The starting design is a helical minibinder of 65 residues, set against a 4,5-dioxygenase from Gammaproteobacteria.

Target: MTFPKNIHENYHAHIYFDQPSAGVAKQLRQQVIEQFSLPVGNFNEKLVGPHLMWSFSITFTSSDFEALIAWLENHRQSFSVLVHALTGDDLKDHTDFAYWLGTPVELNLSGL

Starting design: QLTEAEVAGLSRAERARYYRERFLEAFRQWRERMAANPGLSPAEQQRAFQRMMAPFEPYADLVLQ

Predicted complex (target, then binder):
């Protein structure tokens, strides 16, 4: 698997967690809020969108990419992270323009 | 900018795209304002960030998911 490459303008990162890890995931989310001025999504203790685990999101741009991705690699522990582009083509964004930190999580692509 | 009636006619995917594009533009503009105003305190920057986010909070499940 290739490491995420900064070839788009806008991105989401999604951090995946479950009930046993939710406490640690909430701390990670708070650390992102404190370290970056980036939009951070709700702490979803439910399945939303194409995501088949619980998750929260971070919206960022090409100017944030290197700092945020390096920070996530150093702080995500065993959490899986999806990094995908926001190009307007949702299916490509979650397939061709998607990258993983850690173990990939299955996505429900049927609504994209 | 679409009217409420036009937005009501969009699919969920189309609404998500519409609000996400508006959100990304607002975020870009906020970033530009912060760069143009380097003398702002961290508290002032945070308040401006929260004001930029506020219109999109009702649509968080469309723009931040």
């Amino acid at each position: 698997m290739t490491f995420p490459k900064n070839i788009h303008e806008n991105y989401h990162a999604h951090i995946y967690f479950d009930q046993p890890s939710a406490g640690v995931a909430k701390q990670l989310r708070q650390q992102v809020i404190e370290q970056f001025s980036l939009p951070v999504g709700n702490f979803n203790e439910k399945l939303v969108g194409p995501h088949l685990m619980w998750s929260f999101s971070i919206t960022f741009t090409s100017s944030d990419f290197e700092a945020l991705i390096a920070w996530l690699e150093n702080h995500r522990q065993s959490f899986s992270v999806l990094v995908h582009a926001l190009t307007g083509d949702d299916l490509k964004d979650h397939t061709d323009f998607a990258y993983w930190l850690g173990t990939p999580v299955e996505l429900n692509l049927s609504g994209l | 900018q679409l009217t409420e009636a036009e937005v009501a006619g969009l699919s969920r995917a189309e609404r998500a795209r519409y609000y996400r594009e508006r959100f990304l533009e607002a975020f870009r503009q906020w970033r530009e304002r912060m760069a143009a105003n380097p003398g702002l305190s961290p508290a002032e920057q945070q308040r401006a960030f929260q004001r930029m986010m506020a219109p999109f909070e009702p649509y968080a499940d469309l723009v931040l998911q």

All structures and outcomes here are computed predictions, untested by experiment.

The binder's second helix (Phe23, Phe27, Trp30) and third helix (Phe49, Met53) gather around the target's Ser37–Pro39 loop. Binder Arg20 and Arg31 form salt bridges with target Asp90 and Asp64, respectively, while the end of the fourth helix reaches target His12 and Ser57. Each round edits the current lead, initially this design.

## Round 1: V63N

Binder Val63, in the fourth helix, hydrogen-bonds through its backbone to target His12. How does V63N affect binding strength?

Prediction: It is essentially unaffected, and the lead stays.

Asn63 has no lasting contact. The pose shifts, bringing binder Pro42 and Gln46 against target Ile33, which may offset the loss.

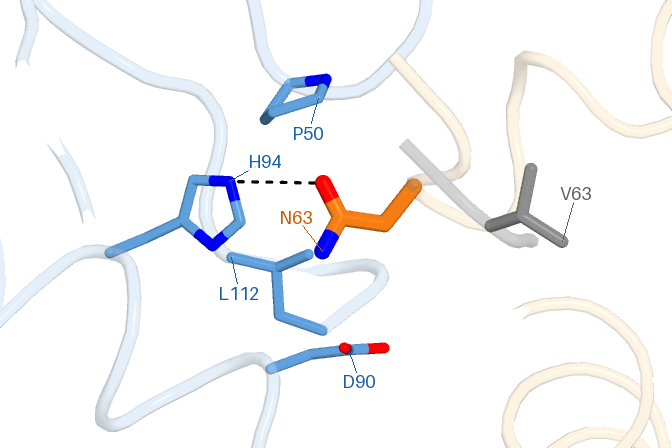
V63N, with the old binder overlaid on the new pose, the old side chain gray, the new one orange, and target Pro50, Asp90, His94 and Leu112 blue. Only one of the repeated predictions is pictured each time, with dashes for its possible hydrogen bonds; a bond that most other predictions lack is treated as absent in the text.

## Round 2: A60N

Ala60, also in the binder's fourth helix, only grazes target Asn42. Does A60N weaken or strengthen the grip?

Prediction: Neither, so Ala60 remains.

Asn60 stays just as marginal, apparently finding no partner for its amide.

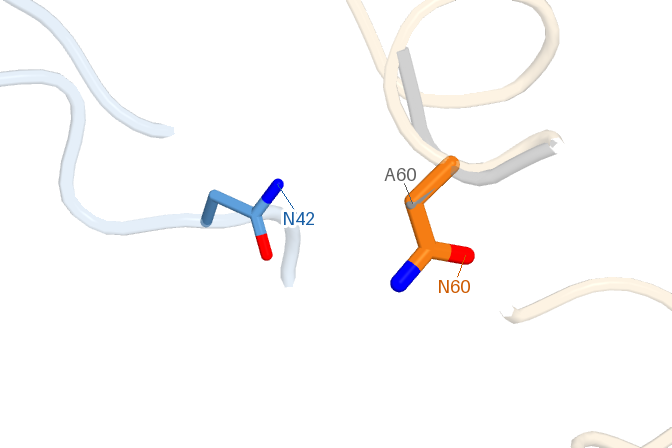
A60N beside target Asn42.

## Round 3: R20E

Arg20, in the binder's second helix, pairs with target Asp90. Does R20E improve binding?

Prediction: Yes, an improvement, and this variant becomes the current lead.

Glu20 rests on target Leu86 and hydrogen-bonds to the Gly88 backbone, while binder Arg12 gains a bond to the backbone of target Gly111. In this pose, these contacts may outweigh repulsion from the target's nearby Asp90 and Asp93.

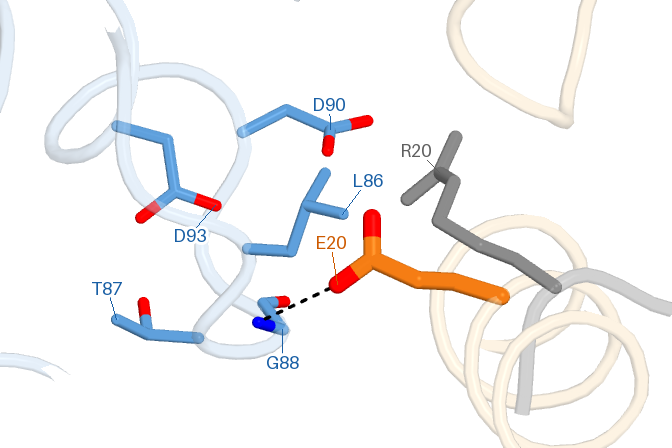
R20E with target Leu86, Gly88, Asp90 and Asp93.

## Round 4: W30G

Binder Trp30 covers target Ser37, Leu38 and Pro39. What happens to binding with W30G?

Prediction: It decreases sharply, and the edit is dropped.

Gly30 makes no stable contact, the pose moves, and the bonds to target Gly88 and Gly111 disappear. Glycine offers no side chain for packing and probably loosens the second helix too.

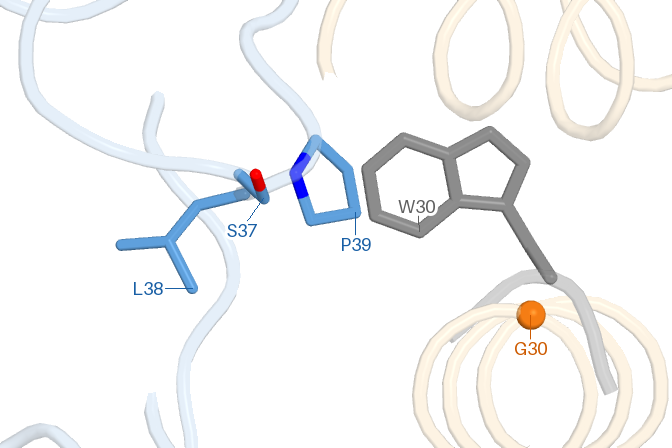
W30G with target Ser37, Leu38 and Pro39.

## Round 5: L64Y

Leu64, in the binder's fourth helix, lies against target His94 in the current lead. What is the impact of L64Y on binding strength?

Prediction: It falls steeply, so the lead keeps Leu64.

Tyr64 meets target Gly41, but the binder shifts and loses its bonds to target Gly88 and Gly111. The larger ring seems hard to fit into this lead's pose.

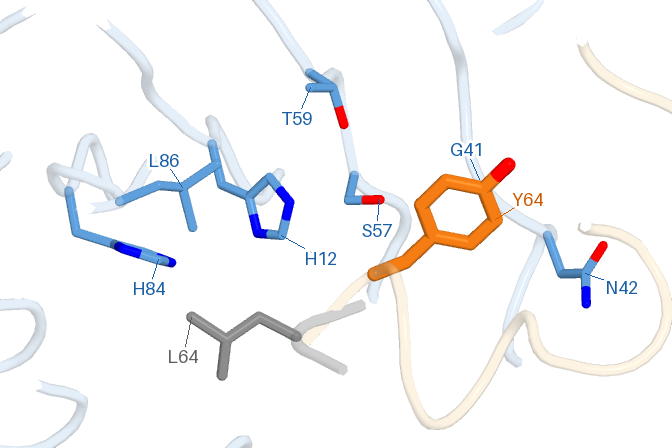
L64Y among target His12, Gly41, Ser57 and Thr59.

## Round 6: Q46I

Gln46, in the binder's third helix, touches target Ile33 and hydrogen-bonds to the Val40 backbone. Does Q46I tighten or loosen the grip?

Prediction: It loosens it greatly, and Gln46 stays.

Ile46 has no persistent contact, and in the altered pose binder Glu20 loses target Leu86 and Gly88. Isoleucine's side chain cannot hydrogen-bond, so a polar anchor is probably what is missing.

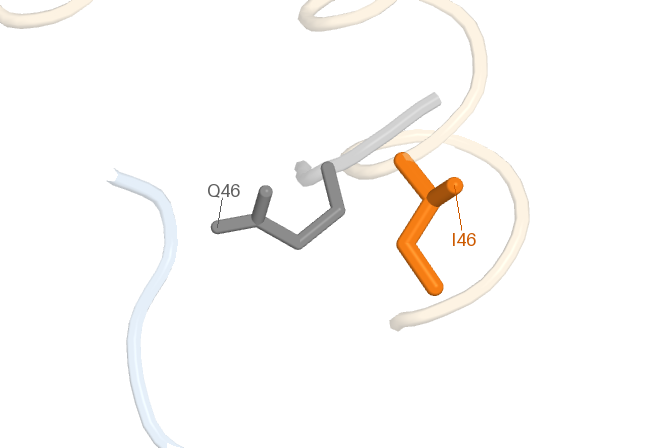
Q46I, with the old binder overlaid on the new pose.

## Round 7: F49L

Phe49, in the binder's third helix, sits against target Pro39. Is F49L an improvement?

Prediction: Yes, binding improves, making R20E/F49L the current lead.

Leu49 contacts both Leu38 and Pro39 of the target. The binder resettles, bringing its Phe23 and Met53 onto that proline and pairing its Asp61 with target Lys46, although the bonds to target Gly88 and Gly111 go. A smaller hydrophobic side chain may let the helices close around the loop.

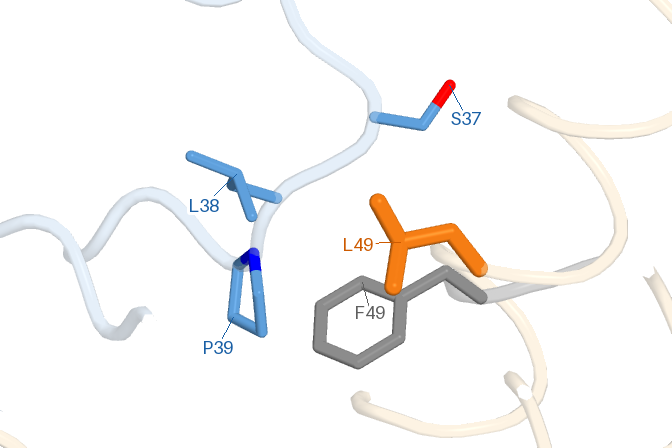
F49L with target Ser37, Leu38 and Pro39, the old binder overlaid on the new pose.

## Round 8: F27V

Phe27, in the binder's second helix, spans target Pro39 and Thr59. If F27V is introduced, what happens to binding?

Prediction: It drops substantially, and Phe27 is retained.

Val27 reaches only the proline, and binder Gln65 loses contacts with target Val48, His51 and His94. Valine is probably too short to bridge loop and strand.

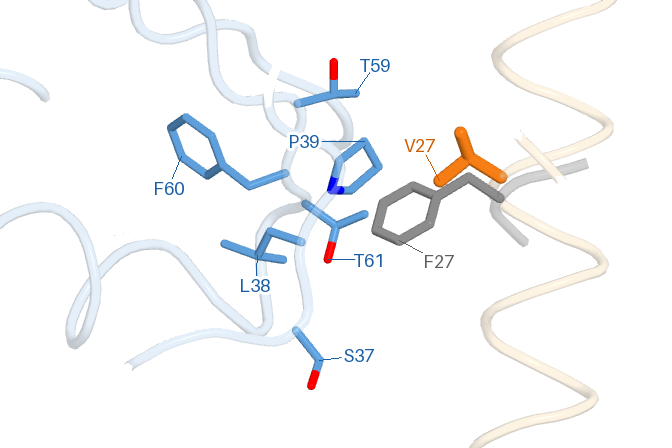
F27V with target Pro39, Thr59 and their neighbours.

## Round 9: L49K

Binder Leu49 nestles against target Leu38 and Pro39. How does L49K affect binding strength?

Prediction: It decreases greatly, so Leu49 stays.

Lys49 trades that packing for a hydrogen bond to the Leu38 backbone, likely poor compensation for placing a charge in a hydrophobic cluster.

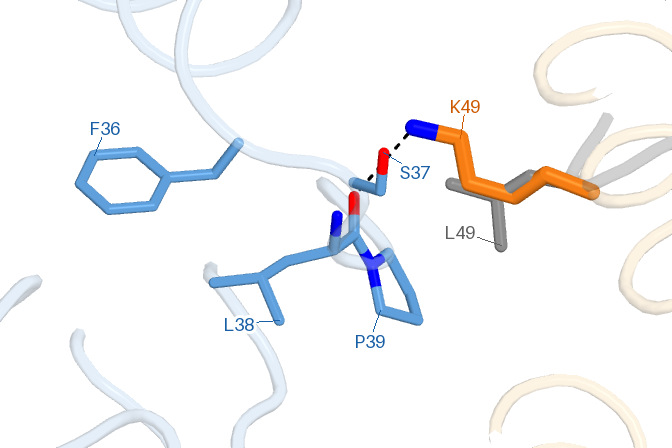
L49K with target Phe36 through Pro39.

## Round 10: Q65T

The binder's terminal Gln65 bonds through its backbone to target His14, His51, His84 and His94. It also touches target Val48 and makes a side-chain bond to His51. Does Q65T weaken or strengthen the grip?

Prediction: The grip is essentially unchanged, and Gln65 stays.

Thr65 keeps Val48 and the backbone bonds to His14 and His51, suggesting that the glutamine side chain itself adds little.

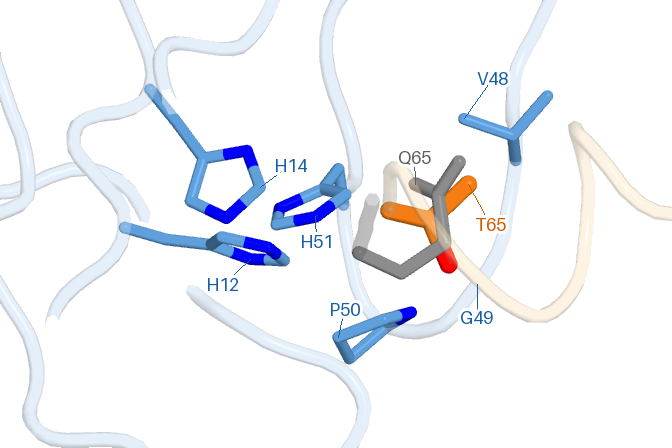
Q65T with target His14, Val48 and His51.

## Round 11: L24Y

Leu24, in the binder's second helix, contacts target Asn10 and Leu86. Does L24Y improve binding?

Prediction: No, a regression, and the lead stands.

Tyr24 keeps those partners, adds target Thr59 and Thr61, and bonds to the target backbone at Tyr11 and Phe60. These gains do not explain the decline, though binder Gln65 does lose bonds to target His51 and His94.

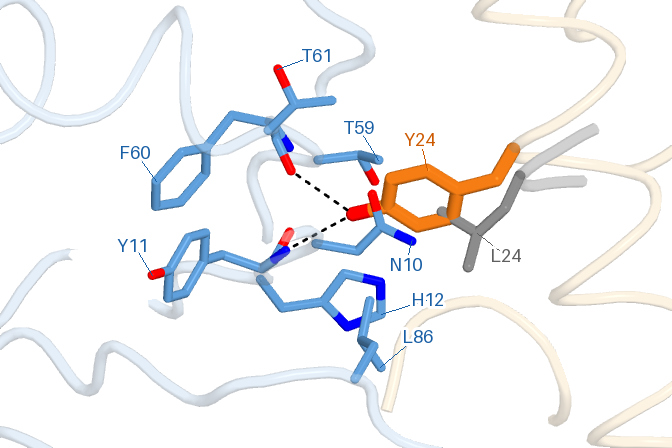
L24Y with target Asn10, Tyr11, Thr59 through Thr61, and Leu86.

## Round 12: E20R

Binder Glu20 now simply leans on target Leu86. What happens to binding when E20R restores arginine?

Prediction: It stays about level, and the lead keeps Glu20.

Arg20 regains its salt bridge with target Asp90, while binder Phe27 loses target Thr59. Glutamate's earlier advantage may have depended on its bond to target Gly88, absent since F49L.

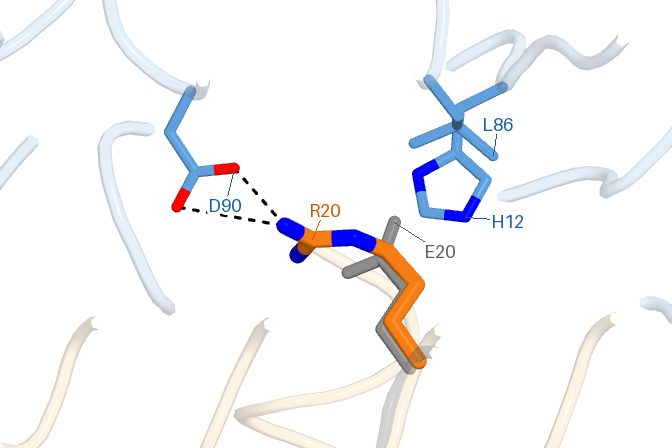
E20R with target His12, Leu86 and Asp90.

## Round 13: W30F

In this lead, binder Trp30 rests on target Ser37 alone. What is the impact of W30F on binding strength?

Prediction: It is largely unaffected, and Trp30 remains.

Phe30 merely brushes the serine, while binder Phe27 gains target Phe60 and Thr61. A smaller ring seems to preserve support that glycine cannot, though those edits are made on different leads.

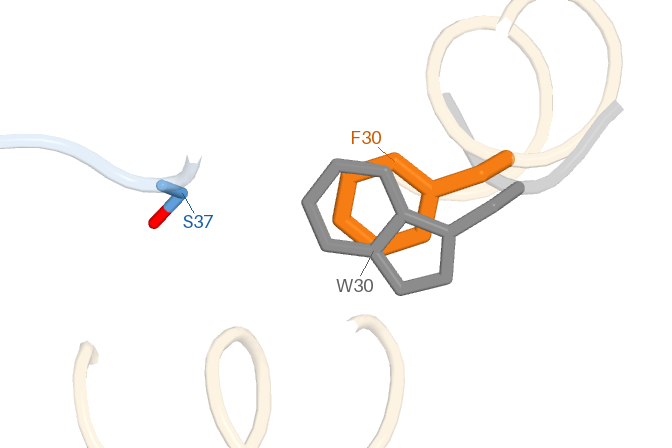
W30F beside target Ser37.

## Round 14: R31K

Arg31, in the binder's second helix, hydrogen-bonds to target Thr61 and pairs with Asp64. Does R31K tighten or loosen the grip?

Prediction: Neither, and Arg31 is carried forward.

Lys31 keeps the salt bridge and touches the threonine without bonding to it. A positive charge is plausibly enough here.

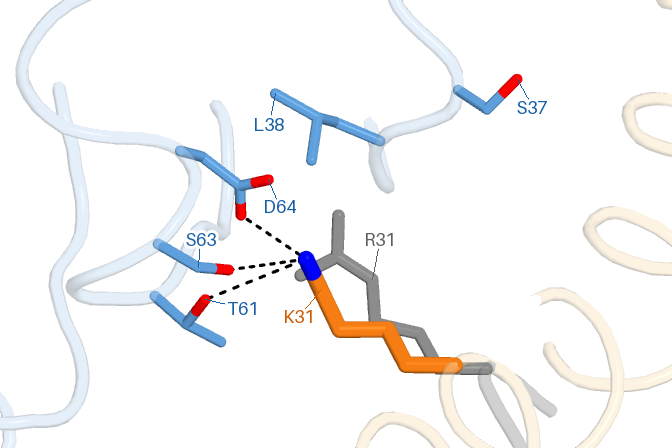
R31K with target Thr61, Ser63 and Asp64.

## Round 15: L64Y

Binder Leu64 now bonds through its backbone to target Ser57. Is L64Y an improvement on this lead?

Prediction: Yes, binding improves, and R20E/F49L/L64Y becomes the current lead.

Tyr64 lies on target Gly41, whose lack of a side chain may leave room for a ring, and the backbone of binder Val63 bonds to target His12. Only F49L separates this background from that of round 5, so its altered pose probably accommodates the tyrosine.

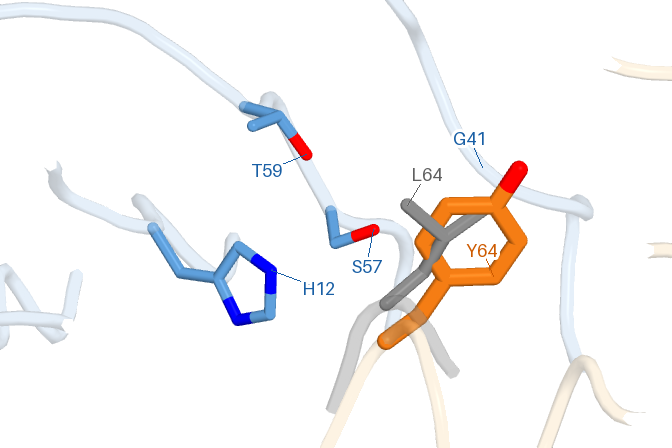
L64Y with target His12, Gly41, Ser57 and Thr59.

## Round 16: M53L

Met53, in the binder's third helix, presses on target Pro39. What happens to binding with M53L?

Prediction: It decreases, so Met53 stays.

Leu53 still touches the proline, but binder Leu49 no longer does. Branched leucine may crowd its neighbour where flexible methionine fits.

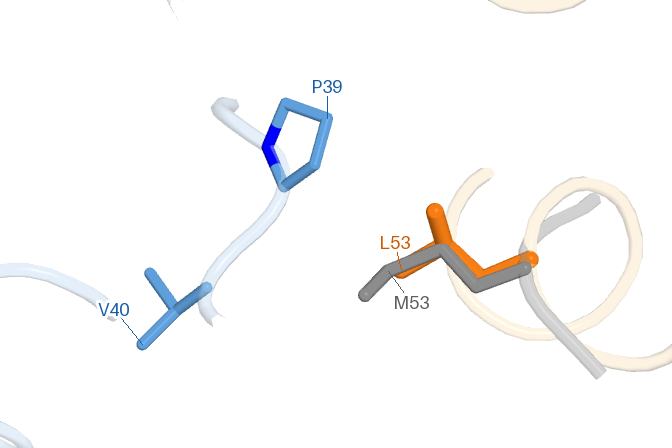
M53L with target Pro39 and Val40.

## Round 17: F27Y

Binder Phe27 still bridges target Pro39 and Thr59. How does F27Y affect binding strength?

Prediction: It is about the same, and the lead holds.

Tyr27 keeps only the proline. Binder Arg31 loses its salt bridge with target Asp64, while binder Asp61 gains one with target Lys46. Since valine also loses Thr59 but fares far worse, the ring's bulk probably matters more than that contact.

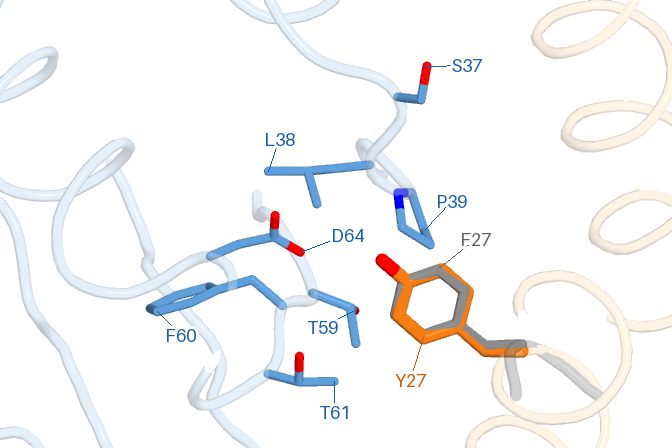
F27Y with target Pro39, Thr59, Thr61 and Asp64.

## What the predictions favor

The top-ranked variant is R20E/F49L/L64Y, with a confidently modelled interface and far better predicted binding than the start.

Final design: QLTEAEVAGLSRAERARYYEERFLEAFRQWRERMAANPGLSPAEQQRALQRMMAPFEPYADLVYQ

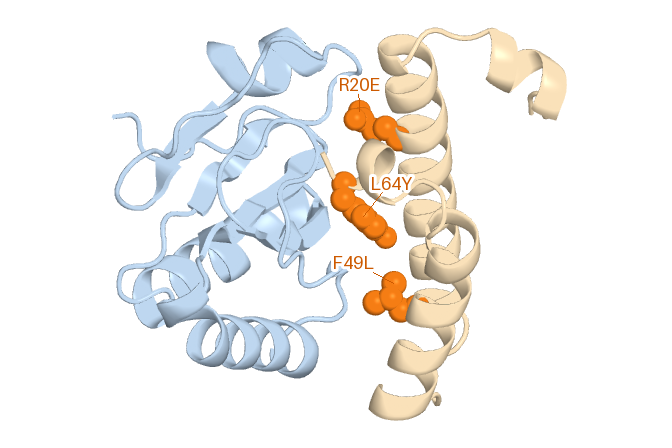
The final complex, with the target pale blue, the binder pale orange and the side chains changed by R20E/F49L/L64Y as orange spheres.

The predictions favor a hydrophobic cradle around target Pro39, built from binder Phe23, an aromatic ring at 27, leucine at 49 and methionine at 53. Around it, they favor an aromatic residue at binder position 30, glutamine at 46 and leucine at 24. Either arginine or lysine at 31 can pair with target Asp64.

Other preferences depend on context. Binder Tyr64 helps alongside Leu49 but hurts alongside Phe49, and Glu20 outranks arginine only in the Phe49 background. Binder positions 60, 63 and 65 tolerate the polar replacements tried.

The changes expected to weaken binding are stripping bulk from binder positions 27 or 30, putting lysine at 49, replacing the amide at 46 with isoleucine, branching at 53 and enlarging 24 to tyrosine, even though that tyrosine touches more of the target.